# Binder substitutions against a bacterial S51 peptidase

The target was a bacterial peptidase of family S51.

Target sequence: MSKLFLTSYLAGTKNLVKEFLKDVSEKEITFVPTASNTEDYKGYVDEAKHAFLKLGFSINILDISKIEKQKIEDILKDTKILYVSGGNTFYLLQELKRKKILDTIKDKISNGMLYIGESAGAIITKI

Starting binder: DSTIYAVLYDKDGNIIKKEEFPAGSPPFLIVELKNNDVYTLAFLDENGEILEMAIIDLSPDDN

All structures and changes in binding described here came from computation, not experiment.

## The paired strand and neighboring sheet

The first variant was F28W/L29A/E32D/E52V. In the binder's third strand, Phe28 lay against target Phe5, Thr7, Thr13 and Leu16, Leu29 paired backbones with target Leu6, and Glu32 touched target Lys3. Binder Glu52, in the fifth strand, hydrogen-bonded to target Ser119. Predicted binding was essentially unchanged, so the starting design remained the template, the best design so far. Trp28 and Ala29 kept their predecessors' contacts, Asp32 added target Met1, and Val52 lost the hydrogen bond.

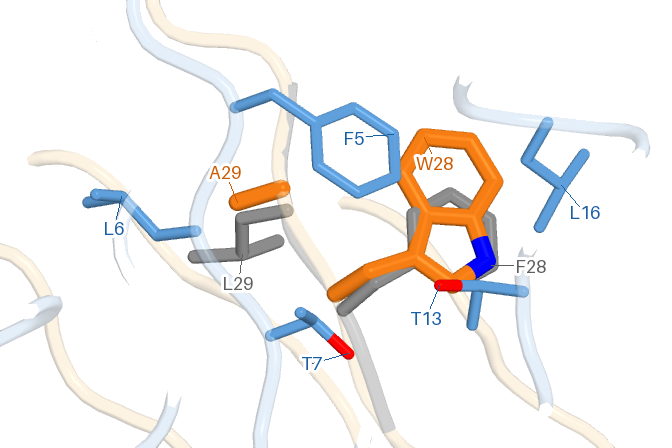
F28W and L29A beside target Phe5, Leu6, Thr7, Thr13 and Leu16, with old side chains gray, new ones orange and target residues blue. Dashes in these pictures mark polar contacts in a single prediction; the text follows the consensus of the predictions, so the two can differ.

E32D/L33I revisited the Lys3 contact and replaced binder Leu33, which paired with target Ser2 and rested on target Leu4. It was computed to be neutral and was not kept. Ile33 preserved both interactions, and Asp32 formed a salt bridge with Lys3, perhaps too exposed to be worth much.

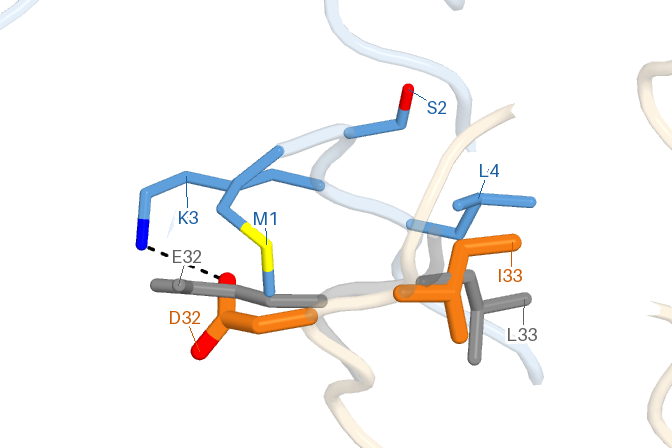
L33I and E32D near target Met1, Ser2, Lys3 and Leu4.

In L41A/A54T/L58I, the binder's original strand residues Leu41 and Ala54 contacted target Leu6 and Ile123, respectively, while loop residue Leu58 grazed target Ser2. Predicted binding again held level, and the template stayed. Ala41 nearly let go of Leu6, and Thr54 added target Ala122, so a loss and a gain may have offset each other.

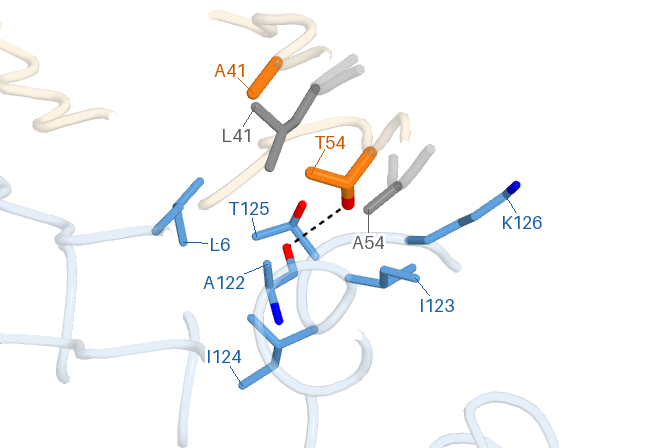
A54T and L41A with target Leu6, Ala122 and Ile123.

A6V/F28Y/K34Q/D62S changed the binder's Phe28 along with Ala6, which had no stable target contact, Lys34, which touched target Met1, and Asp62, which brushed target Lys126. This variant was a better predicted binder and became the template. Tyr28 and Gln34 retained the old contacts, Val6 and Ser62 made none, and binder Asn35 gained contacts with target Met1 and Ser2. No single substitution could be credited.

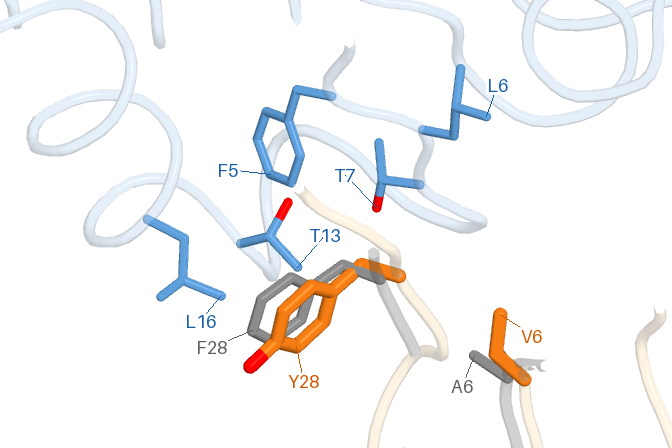
F28Y and A6V, shown with target Phe5, Thr7, Thr13 and Leu16.

L29F/I30L/L33G altered the binder's paired strand at Leu29 and Leu33, backbone partners of target Leu6 and Ser2, and at Ile30, which nestled against target Phe5 and Phe20. It was computed to be strongly unfavorable and was dropped. No reliable bound structure emerged. Glycine's flexibility and the loss of strand-favoring isoleucine may have loosened the pairing, or phenylalanine may have crowded it.

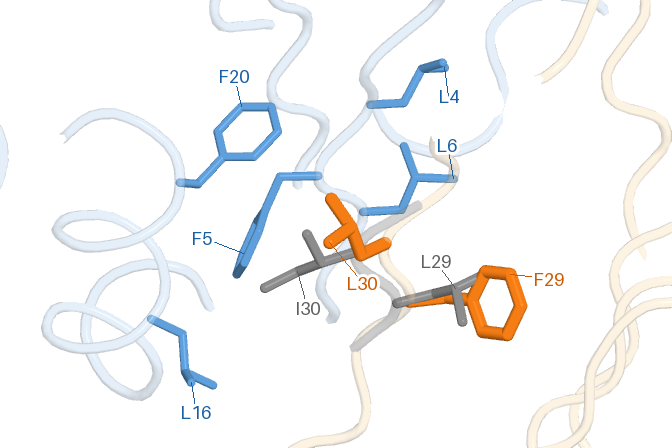
I30L and L29F near target Phe5, Leu6 and Phe20.

## The flanking loops

P26V/S59R/P60I replaced the binder's Pro26, which leaned on target Tyr9, Ser59, whose backbone bonded to target Lys106, and Pro60, which only skimmed that lysine. The result was a better predicted binder, adopted as the template. Val26 added target Thr13, Arg59 kept the backbone bond, and Ile60 settled against target Asp103, Lys106 and Asp107. Broader coverage of this target helix plausibly helped, though it was not isolated.

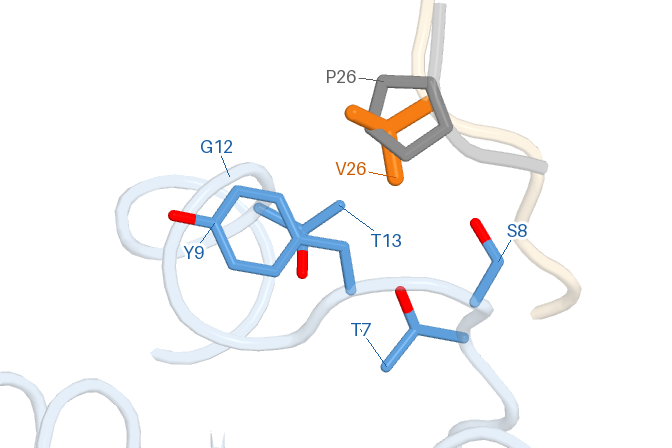
P26V beside target Tyr9 and Thr13.

Next came P27A/N35Y/L58F. Binder Pro27 made backbone bonds with target Ser8, Asn35 hydrogen-bonded to target Met1, Ser2 and Ser110, and Leu58 lightly touched target Ser2 and Lys106. This was a much poorer predicted binder and was discarded. The model could not place it with confidence; the aromatic rings may have crowded the region around Ser2 and disrupted the asparagine's network.

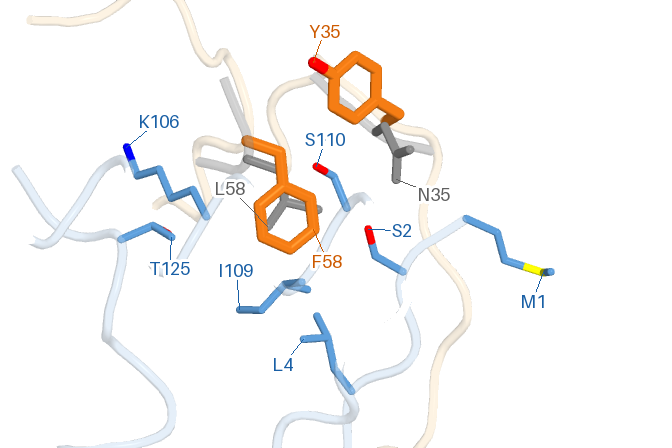
N35Y and L58F near target Met1, Ser2, Lys106 and Ser110.

N35Q/D57Q/L58V returned to binder Asn35 and Leu58 and included Asp57, which bonded through its backbone to target Lys106 and lay against target Lys126. It too was computed to be highly unfavorable and was set aside. No dependable complex was obtained. Glutamine retains an amide, but its extra length may have misplaced that group at position 35.

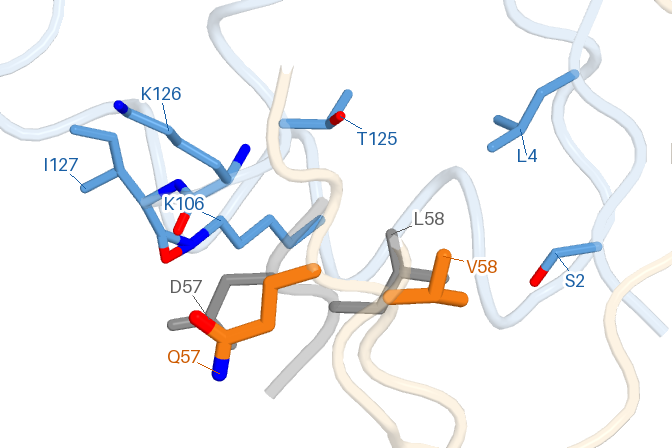
D57Q and L58V near target Ser2, Lys106 and Lys126.

N35S/I55Q/I60R changed the binder's Asn35 network, Ile55, which grazed target Ile123 and Thr125, and the Ile60 contact with the helix. The variant was a poorer predicted binder, so the template stood. Ser35 still bonded to target Ser2 and Ser110 but lost Met1, and Gln55 made a backbone bond to Thr125. Arg60 formed a salt bridge with target Asp107 while giving up Asp103 and Lys106. The new polar contacts apparently did not repay the losses.

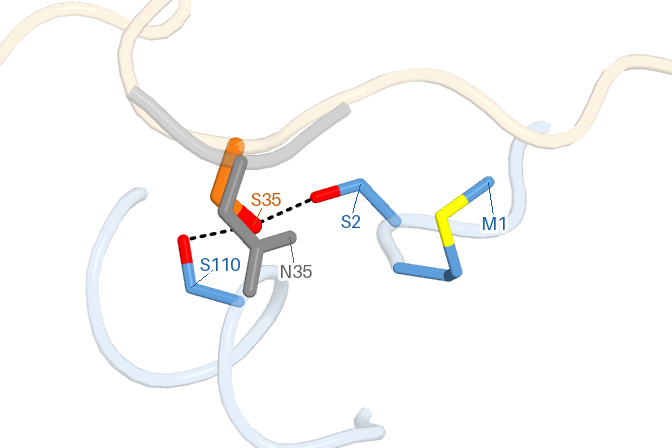
N35S with target Met1, Ser2 and Ser110.

P27L alone replaced the binder proline bonded to target Ser8. It was computed to be favorable and entered the template. Leu27 kept those bonds and added a backbone bond to target Thr7, while a few packing contacts elsewhere faded. Removing the proline ring frees a backbone NH and relaxes the chain, which may have improved pairing. That was evidently no guarantee, given the earlier variant containing Ala27.

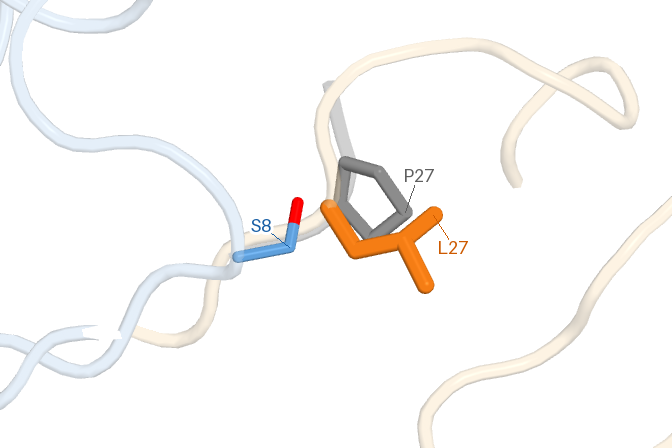
P27L beside target Ser8.

V26L/L29M/Q34V/I60A spanned the binder's interface: Val26 on target Tyr9, Leu29 paired with Leu6, Gln34 on Met1, and Ile60 on the helix. A far poorer predicted binder resulted and was not retained. Leu26 added target Gly12 and Thr13, and Met29 and Val34 kept their partners, but Ala60 touched only Asp107. Binder Leu27 also lost its Thr7 bond, and Asn35 its Met1 bond. These losses, including the reduced helix coverage, may have outweighed the extra packing.

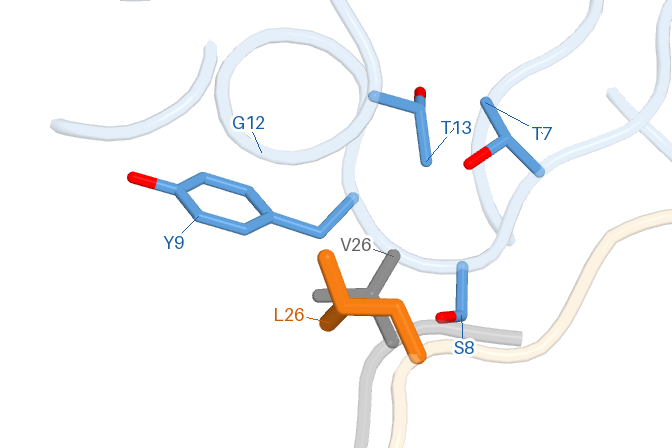
V26L beside target Tyr9, Gly12 and Thr13.

## The supporting fold and interface margins

L8I/I16V involved the binder's first two strands, where neither residue had lasting contact with the target. It was computed to be unfavorable and was left behind. The replacements made no contact either, but binder Leu27 lost its bond to target Thr7, suggesting an indirect effect through the fold.

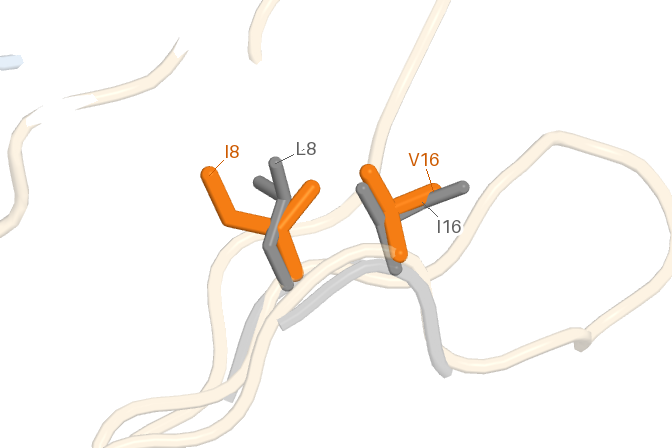
L8I and I16V, with no target residue close enough to draw.

In N14K/L29I/D61G, binder Asn14 had no steady partner, Leu29 held target Leu6 through the backbone alone, and Asp61 just reached target Asp103. This proved a better predicted binder and became the template. Lys14 remained unengaged, Ile29 added packing against Leu6, Gly61 made a backbone bond to Asp103, and binder Ser62 bonded to target Lys106. A strand-favoring branched residue and the removal of a negative charge near Asp103 were both plausible contributors.

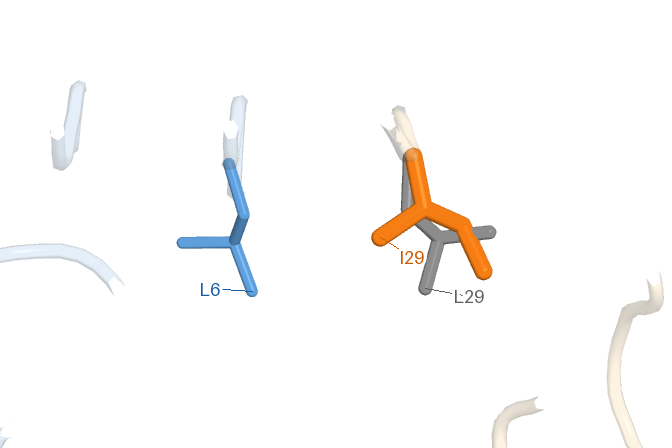
L29I beside target Leu6.

E20K/V26T/V31A changed the binder's noncontacting Glu20, Val26 on target Tyr9, and Val31, which both paired with and pressed against target Leu4. The computed effect was negligible, leaving the template in place. Lys20 made no contact, Thr26 kept Tyr9, and Ala31 retained only the pairing, suggesting that the backbone mattered more than the side chain there.

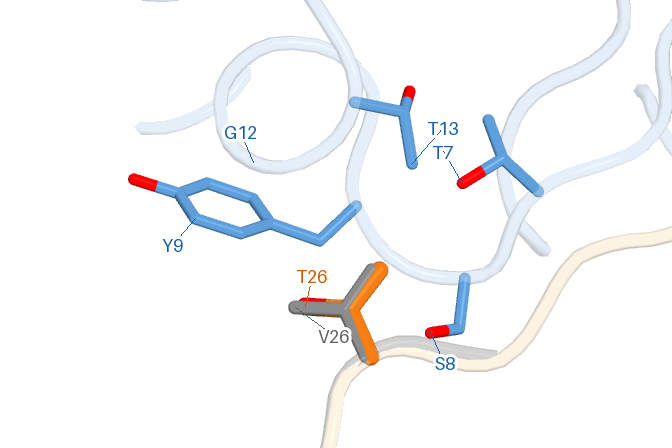
V26T near target Tyr9.

N36D affected a binder loop residue with no persistent target contact. It was a poorer predicted binder and was not carried forward. Asp36 made no contact either, and the interface did not explain the decline; the added charge may have disturbed the loop holding Asn35.

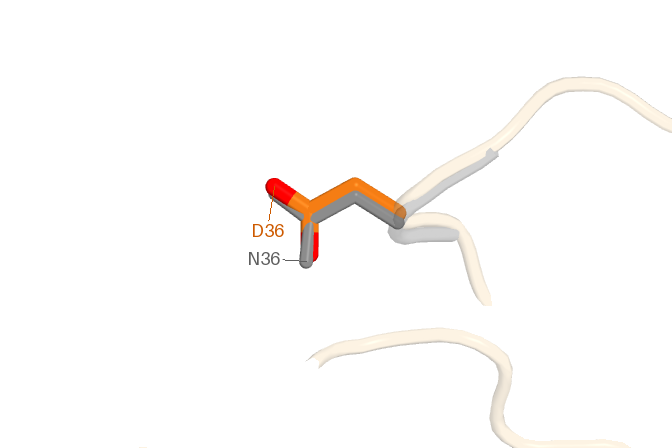
N36D, with no target residue near enough to show.

T3K/E52K replaced binder Thr3, which did not engage the target, and Glu52, by then only brushing target Lys126. The pair was computed to be favorable and was kept. The binder's Lys3 made no contact, Lys52 only grazed target Ile123, and binder Arg59 sat near the like-charged Lys126. These contacts offered no clear reason for the gain.

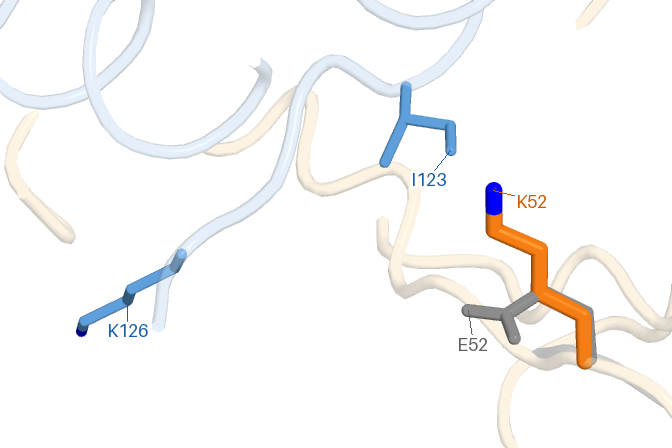
E52K near target Ile123 and Lys126.

## What the target favors

That variant was the best overall and a much better predicted binder than the start, with a confidently modelled interface. It carried T3K/A6V/N14K/P26V/P27L/F28Y/L29I/K34Q/E52K/S59R/P60I/D61G/D62S.

Final binder: DSKIYVVLYDKDGKIIKKEEFPAGSVLYIIVELQNNDVYTLAFLDENGEILKMAIIDLRIGSN

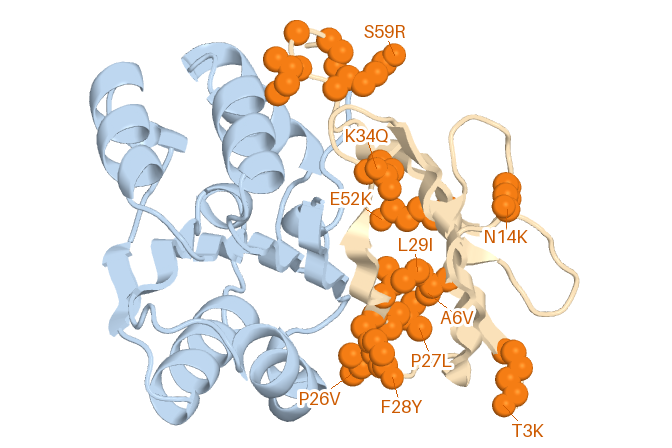
The final complex, with the target pale blue, the binder pale orange and side chains that differ from the start as orange spheres.

The predictions favored a binder whose residues 27–33 pair backbones with target Ser2 through Ser8. Leucine rather than proline at binder position 27 was the only isolated gain. The best design placed an aromatic residue at 28 against target Thr7, Thr13 and Leu16, and isoleucines at 29 and 30 against Leu6, Phe5 and Phe20. Binder positions 31 and 32 appeared more tolerant.

Beyond the strand, the models favored binder Asn35 for its hydrogen bonds to target Met1, Ser2 and Ser110; every variant replacing it fared worse, though each carried other substitutions. In the binder's tail, they favored branched, nonpolar Ile60 against target Lys106 and Asp107, and Gly61 rather than an acid beside target Asp103.

The predictions argued against binder Asp36 and the L8I/I16V pair, and less directly against glycine at 33 and phenylalanine or methionine at 29. Variants that added a salt bridge showed no predicted gain, so preserving the backbone pairing and the Asn35 network appeared the sounder priority.